Mutating an antibody against a histidine kinase domain

The target was a Pilimelia protein containing a signal transduction histidine kinase dimerisation/phosphoacceptor domain, and the sequence used may represent just one domain of it. The site was a helical surface of mixed hydrophobic, polar and acidic residues.

Target sequence: MDDEAARELDRLRREIGHTAHELANVLGIVQNYVAFLAEDLPADPDSPARKDLPPLESATERAIALVQQLQHTVAGVP

Starting antibody Fv: VH: QVQLQQPGTDLVKPGASVKLSCKASGYISPYGQIHWVKQRPGQGLEWIGNIFRKNIFTNQNEKFKNKATLTVDKSSSTAYMHLSSLTSEDSAVYYCAIRQRRPKYWGQGTTLTVSS VL: DIVMTQSQKFMSTSVGDRVSVTCKASQNVLNALAWYQQKPGQSPKALIYSASNRASGVPDRFTGSGSGTDFTLTISDVQSEDLTEYFCEQQLYLPRTFGGGTKLEIK

Backbone model:
């Protein structure tokens, strides 16, 4: 790999890393407010809103895991 | 309503590690978050990170990513922060706080002194 | 990182006065702003969360206002125990960040 290709790869990794960091921050916001909504909702396990929490929590957790995997990938681990 | 207990002081040597504790009592939300904050004289408050009690997910300030590790033991309602490779820069008061239903409820802080 | 600026490090006031402590965020943080009181040798105590909601047990003389980037903590009818330090914290973005503090002093 010549020096120019190495510089371009490094630049791309930094750009992707920046975007992944911003996405992680946004998902952190989502996680934070999902927790607050869960605390605000009535205890009734049959309420439609309370039934929506597990899918929302699961999707949020999976999205965060994907971003963490992306951050690990662009940190230069082959 | 919720109360957090921290040891008042801890004295450690440079290069060592320490595990600071934060025991919660009273009402503890399943969705509560434990936050850790550093305060040095004249330097204000620095957020170290947080851990969500429900799923043990952590967020950390990049500044502390290689310094601090956050854990929770739900069975004892105790949160921990492990600080490694201690230097004099780590001498500070360390607070834990639980955020639940939006406000933070703070512990009294642990004064950590790192000296030879 | 979002910078939280409390432009007045010290403010002089008298018991019975009305004083306003300001906090400015470098980016829009919506209403995700908390105010804390810290007395010497003590831990911070939450006063206001979500920009304008008083925490439990906080006297009515403490009022939070503002949204977005400009926030104000107003203390009406200042009491002697209020002559201490106040910090803001933005709670929307990671990392969480605090203002530098404003110390209220007797005039």
């Amino acid at each position: 790999m010549d020096d120019e290709a190495a510089r371009e790869l490094d630049r791309l990794r930094r750009e992707i890393g920046h975007t992944a960091h911003e996405l992680a921050n946004v998902l952190g916001i989502v996680q934070n407010y999902v927790a607050f909504l869960a605390e605000d909702l009535p205890a009734d396990p049959d309420s439609p809103a309370r039934k929506d929490l597990p899918p929302l929590e699961s999707a949020t957790e999976r999205a965060i895991a994907l971003v963490q995997q992306l951050q690990h990938t662009v940190a230069g681990v082959p | 309503q919720v109360q957090l207990q921290q040891p008042g002081t801890d004295l450690v040597k440079p290069g060592a590690s320490v595990k600071l504790s934060c025991k919660a009592s009273g009402y503890i939300s399943p969705y509560g978050q434990i936050h850790w904050v550093k305060q040095r004289p004249g330097q204000g408050l620095e957020w170290i990170g947080n851990i969500f009690r429900k799923n043990i997910f952590t967020n950390q300030n990049e500044k502390f990513k290689n310094k601090a590790t956050l854990t929770v033991d739900k069975s004892s309602s105790t949160a921990y922060m492990h600080l490694s490779s201690l230097t004099s820069e780590d001498s500070a008061v360390y607070y834990c706080a639980i955020r639940q239903r939006r406000p933070k409820y703070w512990g009294q802080g642990t004064t950590l002194t790192v000296s030879s | 990182d979002i910078v939280m600026t409390q432009s007045q490090k010290f403010m002089s006031t008298s018991v019975g006065d009305r004083v306003s402590v300001t906090c400015k965020a470098s980016q829009n943080v919506l209403n995700a702003l908390a105010w804390y009181q810290q007395k010497p040798g003590q831990s911070p105590k939450a006063l206001i969360y979500s920009a304008s909601n008083r925490a439990s047990g906080v006297p009515d003389r403490f009022t939070g206002s503002g949204s977005g980037t400009d926030f104000t903590l107003t203390i009406s009818d200042v009491q002697s125990e209020d002559l201490t330090e106040y910090f803001c914290e933005q709670q929307l973005y990671l990392p969480r960040t605090f203002g530098g503090g404003t110390k209220l002093e007797i005039k």

All structures and binding outcomes described here came from prediction rather than experiment. Antibody residues carry H: for the heavy chain or L: for the light chain, target residues have no prefix, and numbering is sequential along each chain. Each round mutated the current lead, initially the starting design.

Round 1 combined H:Phe52→Trp, H:Arg101→Ser and L:Ala32→Ser. H:Phe52 had rested against Gln31 and Asn32, H:Arg101 had made a backbone hydrogen bond to Glu39, and L:Ala32 had grazed Tyr33. Given these mutations, binding was expected to be greatly diminished. No reliable pose emerged, perhaps because tryptophan was too bulky.

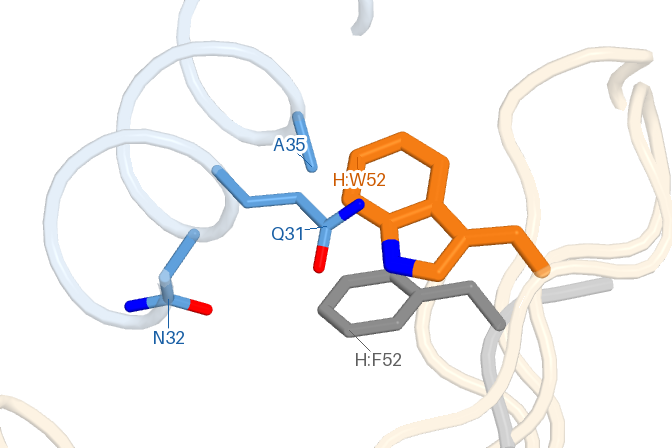
H:Phe52→Trp near Gln31, Asn32 and Ala35, with the old side chain gray, the new one orange and target residues blue. In every panel, a dashed line is a polar contact in that particular model; a bond that most other predictions lack is treated as absent in the text.

Round 2 tried H:Phe52→Tyr, H:Asn55→Gly and H:Arg102→Leu. H:Asn55 had hydrogen-bonded to Glu61, while H:Arg102 had lain against Phe36 and formed a salt bridge with Asp40. In the prediction, the variant seemed to bind far less strongly than the current lead. Its placement was uncertain, and losing the salt bridge may have contributed.

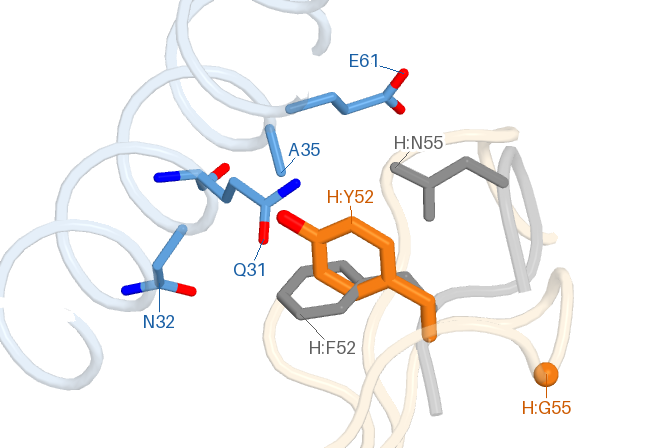
H:Phe52→Tyr and H:Asn55→Gly near Gln31, Asn32 and Glu61.

Round 3 introduced H:Tyr31→Phe, L:Ala32→Phe and L:Leu94→Thr. H:Tyr31 had covered Ala35, Ala38 and Glu39 and hydrogen-bonded to Glu57, and the L:Leu94 backbone had bonded to Asn25. Once mutated, the antibody was predicted to bind much more loosely, with no dependable pose. Phenylalanine lacks the hydroxyl needed to bond with Glu57, which was one possible cause.

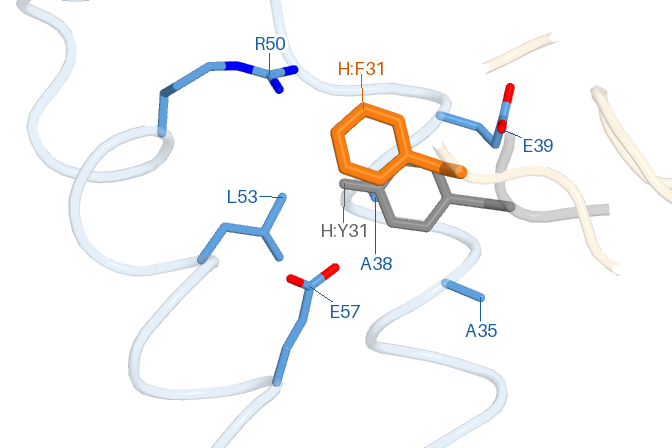
H:Tyr31→Phe near Ala35, Ala38, Glu39 and Glu57.

Round 4 made H:Asn55→Gly, H:Arg101→Gly and L:Asn31→Gln, at residues that had touched Glu61, Glu39 and, faintly, Tyr33. The antibody bearing them was computed to engage the target far less tightly than the current lead did. It could not be placed reliably, possibly because two glycines made the loops too flexible.

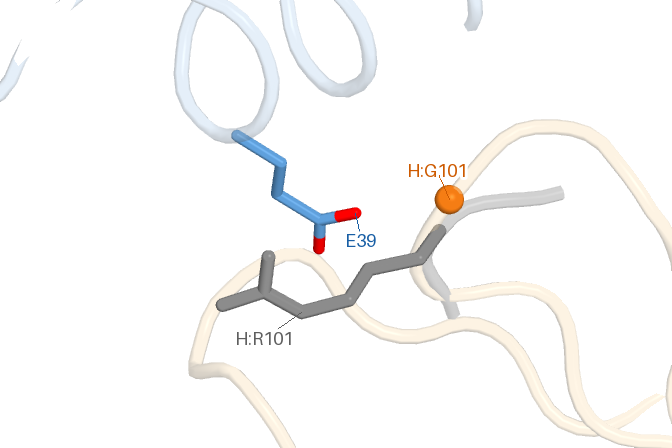
H:Arg101→Gly beside Glu39.

Round 5 tested L:Leu92→Ala alone, shortening a CDR-L3 side chain that had pressed against Ile29. Given this mutation, the model expected improved binding, and the variant became the current lead. Alanine only brushed Ile29, and H:Asn55 lost its bond to Glu61. However, H:Phe57 shifted from Gln31 onto Leu27 and Gly28, and H:Asn59 gained a hydrogen bond to the Ala24 backbone. Removing bulk from one loop apparently let another settle against the helix.

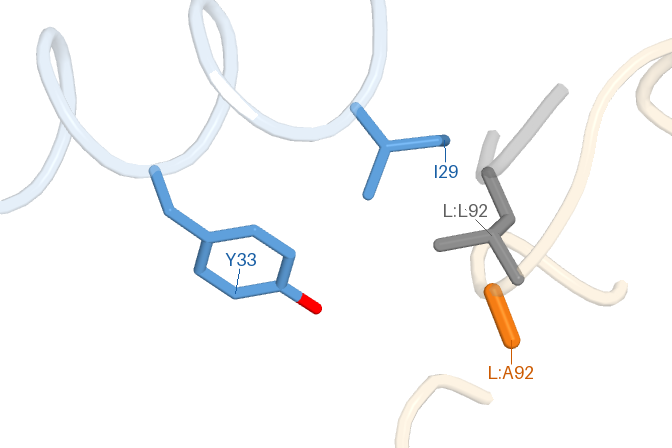
L:Leu92→Ala near Ile29 and Tyr33.

Round 6 combined H:Gly32→His, H:Gln33→Phe and H:Phe57→Leu. H:Gly32 had skimmed Glu39, H:Gln33 had hydrogen-bonded to Asn32, and H:Phe57 had covered Ala24, Leu27, Gly28 and Ile64. As modelled, the variant seemed to bind much less strongly than the current lead. No trustworthy pose remained, and crowding in CDR-H1, the missing amide or the missing ring could each have been responsible.

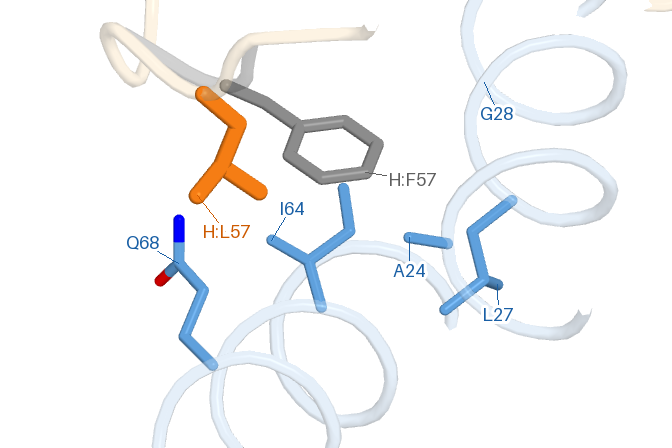
H:Phe57→Leu, overlaid on the earlier design's pose, near Ala24, Leu27, Gly28 and Ile64.

Round 7 introduced H:Arg99→Val, H:Arg101→Lys and L:Leu30→Glu. In CDR-H3, H:Arg99 had touched Phe36 and bonded to Asn32, and H:Arg101 had held Glu39. L:Leu30 had no stable contact. Once these mutations were made, the antibody was predicted to bind more tightly, and all three were carried forward. Valine kept the Phe36 contact, lysine kept Glu39, and glutamate stayed off the target. L:Arg96 now hydrogen-bonded to Asn32, while L:Leu94 met Gly28 and bonded to Asn25 through its backbone. The compact valine may have made room for the light chain.

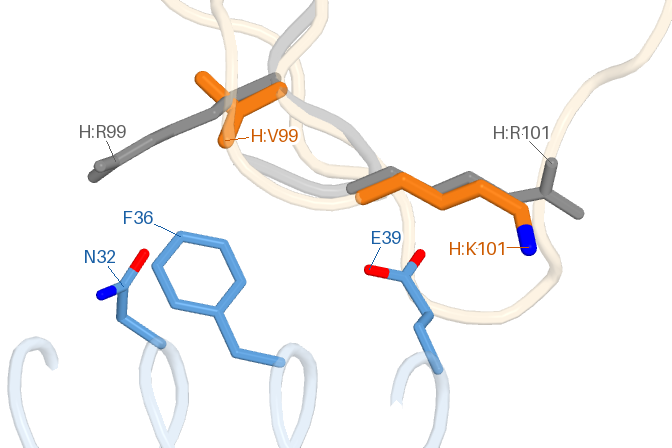
H:Arg101→Lys and H:Arg99→Val near Asn32, Phe36 and Glu39.

Round 8 tried H:Lys101→Asn at the Glu39 contact, with L:Ala32→Leu and L:Ala92→Phe where alanines had scarcely reached Tyr33 and Ile29. This antibody was predicted to engage the target far less tightly than the current lead. Asparagine retained Glu39 and both larger side chains gained packing, but H:Phe52 and H:Phe57 lost Gly28, and H:Phe57 also lost Leu27. Light-chain bulk probably displaced CDR-H2.

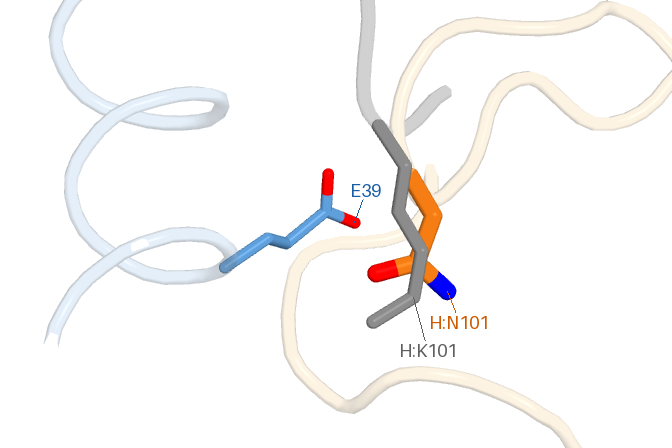
H:Lys101→Asn beside Glu39.

Round 9 made H:Phe52→Ala, L:Tyr93→Trp and L:Leu94→Phe. H:Phe52 had covered Gly28, Gln31 and Asn32, L:Tyr93 had grazed Ile29, and L:Leu94 had fitted against Asn25, Gly28 and Ile29. Given these mutations, sharply diminished binding was expected. Tryptophan reached Val26, but alanine hardly met Gln31, and the light-chain hydrogen bonds to Asn25 and Asn32 disappeared. The new packing seemingly could not repay those losses.

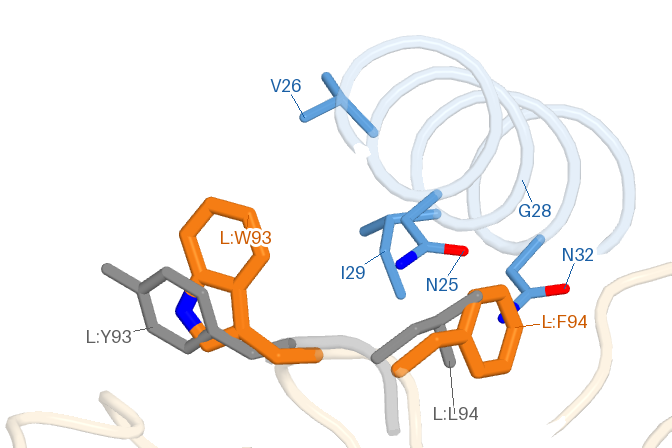
L:Leu94→Phe and L:Tyr93→Trp near Asn25, Val26, Gly28 and Ile29.

Round 10 combined H:Ile28→Val, H:Tyr31→Arg and H:Thr58→Ile. Only the tyrosine had made steady contacts, including its hydrogen bond to Glu57. The modelled variant seemed to bind more strongly than the current lead, and replaced it. Arginine still lay across Ala35 and Ala38 but formed a salt bridge with Glu57. H:Lys54 gained bridges to Glu57 and Glu61, and H:Asn55 bonded to Gln31, although H:Lys101 left Glu39. Better charge pairing was the likely reason, though no mutation was tested alone.

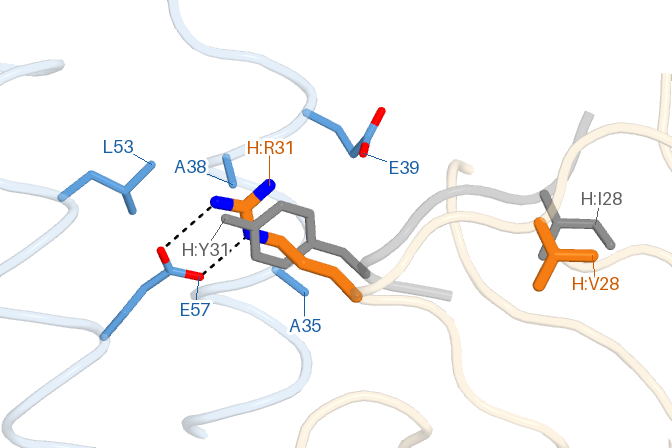
H:Tyr31→Arg and H:Ile28→Val, shown with Ala35, Ala38 and Glu57.

Round 11 introduced H:Arg31→Leu, H:Phe57→Val and L:Leu94→Phe, altering the partners of Glu57, the Leu27 patch and Ile29. Once so altered, the antibody was computed to bind far more loosely, without a credible pose. Losing both a salt bridge and a broad aromatic contact was a plausible explanation.

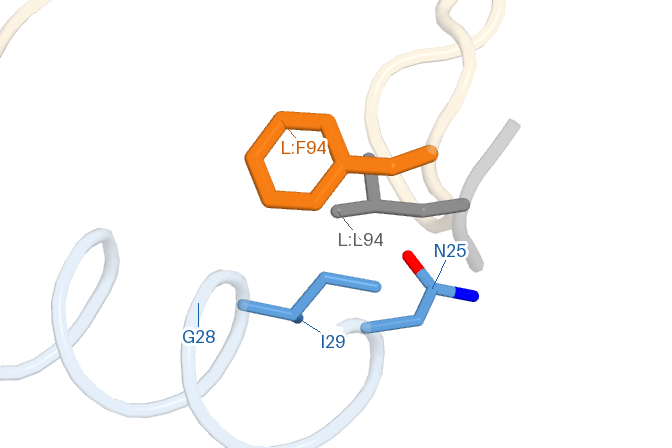
L:Leu94→Phe near Asn25, Gly28 and Ile29.

Round 12 changed CDR-H2 with H:Lys54→Tyr, H:Asn55→His and H:Phe57→Asn. These residues had held, respectively, Glu57 and Glu61, Gln31, and the Leu27 patch. The resulting antibody was predicted to engage the target less tightly than the current lead. Histidine bonded to Gln31 and Glu61, and asparagine to Gln31 and Gln68, but the lysine's salt bridges and much of the ring's packing were gone. Surface hydrogen bonds, which compete with water, were probably poor substitutes.

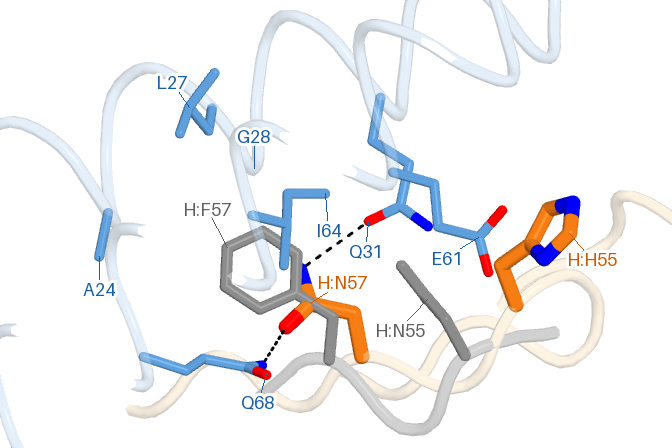
H:Phe57→Asn and H:Asn55→His near Leu27, Gln31, Glu61 and Gln68.

Round 13 tested only L:Arg96→Leu, at a hydrogen-bond partner of Asn32. Given this mutation, the model expected diminished binding. Leucine lost that bond and merely brushed Ile29, while H:Lys54 parted from Glu57 and H:Lys101 returned to Glu39. The position appeared to need a long hydrogen-bond donor.

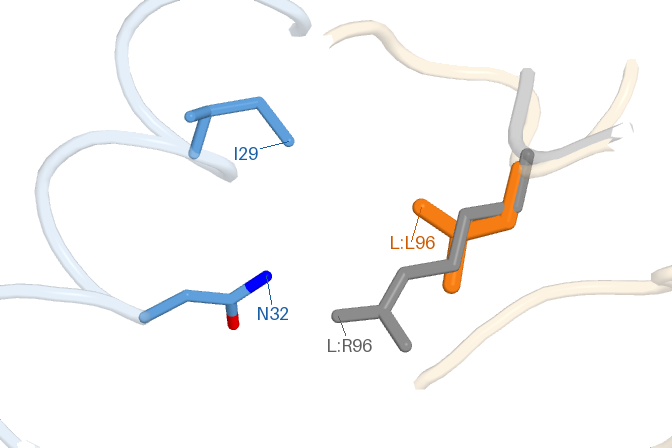
L:Arg96→Leu near Ile29 and Asn32.

Round 14 combined H:Gln33→Lys, H:Phe52→Leu and H:Asn59→Phe. The first two residues had contacted Asn32, and the third had bonded to the Ala24 backbone. By prediction, the variant seemed to bind far less strongly than the current lead. Its pose was unresolved, so disrupted hydrogen bonding and packing could only be suspected.

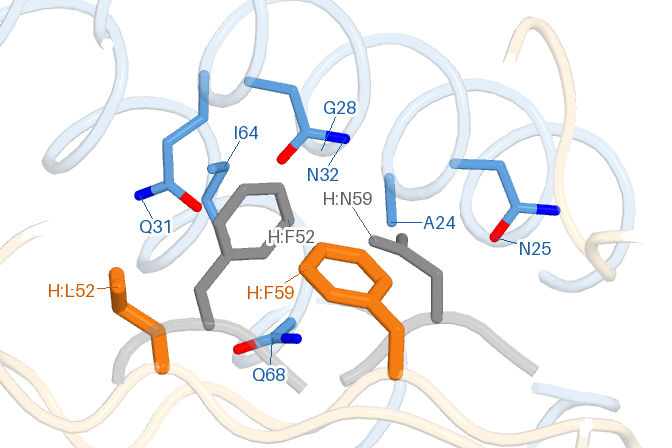
H:Asn59→Phe and H:Phe52→Leu near Ala24, Gly28, Gln31 and Asn32.

Round 15 made H:Arg102→Glu, L:Leu94→Lys and L:Arg96→Lys, at the partners of Asp40, Ile29 and Asn32. Once these were in place, the antibody was expected to bind much more loosely. No convincing pose formed. Glutamate may have repelled Asp40, and L:Lys94 would have brought charge to a largely nonpolar spot.

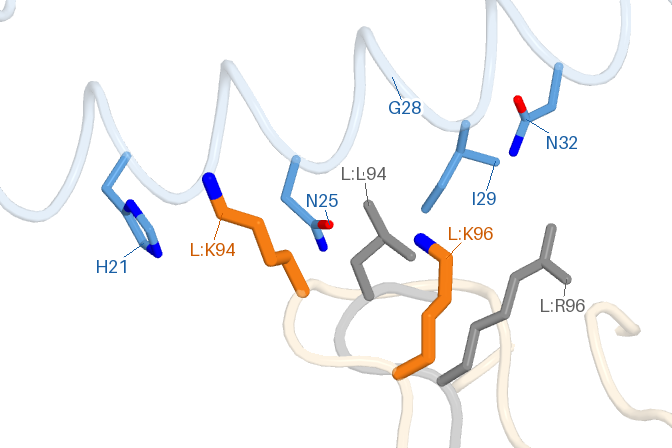
L:Leu94→Lys and L:Arg96→Lys near Asn25, Ile29 and Asn32.

Round 16 tried H:Phe52→Tyr, H:Arg102→Thr and L:Ala92→Met, at residues facing Gly28, Asp40 and Ile29, respectively. The antibody bearing them was computed to engage the target far less tightly than the current lead. Tyrosine kept only Gln31, threonine held neither Phe36 nor Asp40, and methionine added no packing. Threonine was presumably too short, and the tyrosine hydroxyl may have unseated the ring.

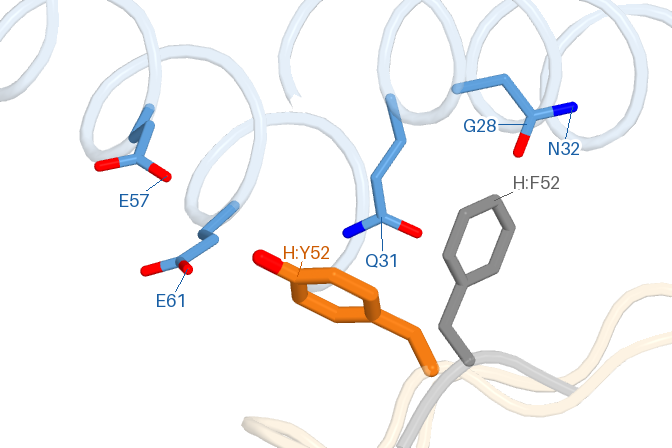
H:Phe52→Tyr near Gly28, Gln31 and Asn32.

Round 17 introduced H:Arg31→Leu, H:Lys54→Thr and L:Leu94→Ala, replacing both basic partners of Glu57 and the leucine over Gly28 and Ile29. Given these mutations, greatly diminished binding was expected. H:Leu31 touched Ala35 and Glu39, threonine made no lasting contact, and alanine reached only Asn25. Lost salt bridges and lost packing probably both mattered.

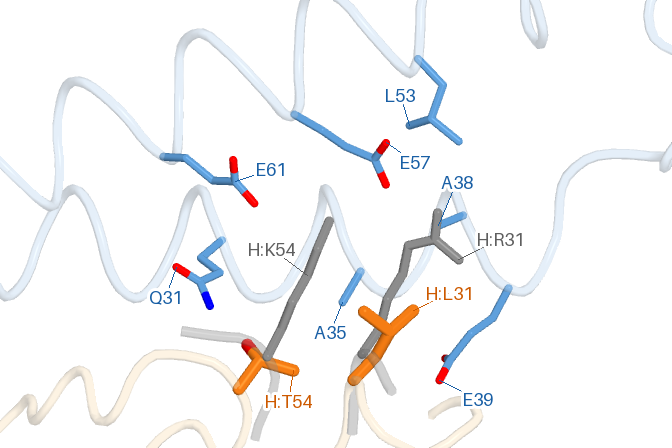
H:Arg31→Leu and H:Lys54→Thr near Ala35, Glu39, Glu57 and Glu61.

The best design overall was the lead from round 10, which was predicted to bind far better than the starting antibody. It carried H:Ile28→Val, H:Tyr31→Arg, H:Thr58→Ile, H:Arg99→Val, H:Arg101→Lys, L:Leu30→Glu and L:Leu92→Ala.

Final sequence: VH: QVQLQQPGTDLVKPGASVKLSCKASGYVSPRGQIHWVKQRPGQGLEWIGNIFRKNIFINQNEKFKNKATLTVDKSSSTAYMHLSSLTSEDSAVYYCAIVQKRPKYWGQGTTLTVSS VL: DIVMTQSQKFMSTSVGDRVSVTCKASQNVENALAWYQQKPGQSPKALIYSASNRASGVPDRFTGSGSGTDFTLTISDVQSEDLTEYFCEQQAYLPRTFGGGTKLEIK

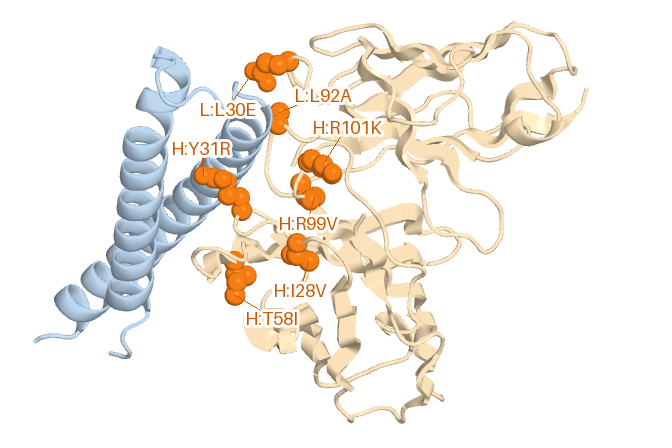
The final complex, with the target pale blue, the antibody pale orange and the side chains that differ from the start as orange spheres.

Most mutations came in groups, so preferences at single positions were largely inferred. The predictions favored long basic side chains opposite the target's acids: H:Arg31 and H:Lys54 at the Glu57 and Glu61 patch, and H:Arg102 at Asp40. They favored phenylalanines at H:52 and H:57 and leucine at L:94 around Gly28, where the absence of a side chain allows close packing, and they accepted a compact H:Val99 against Phe36. Polar partners completed the interface, with H:Gln33 and L:Arg96 at Asn32, H:Asn55 at Gln31 and H:Asn59 at the Ala24 backbone. The predictions argued against removing those salt bridges, replacing either CDR-H2 ring, or putting bulk at L:92, where alanine appeared to leave room for the other loops to fit.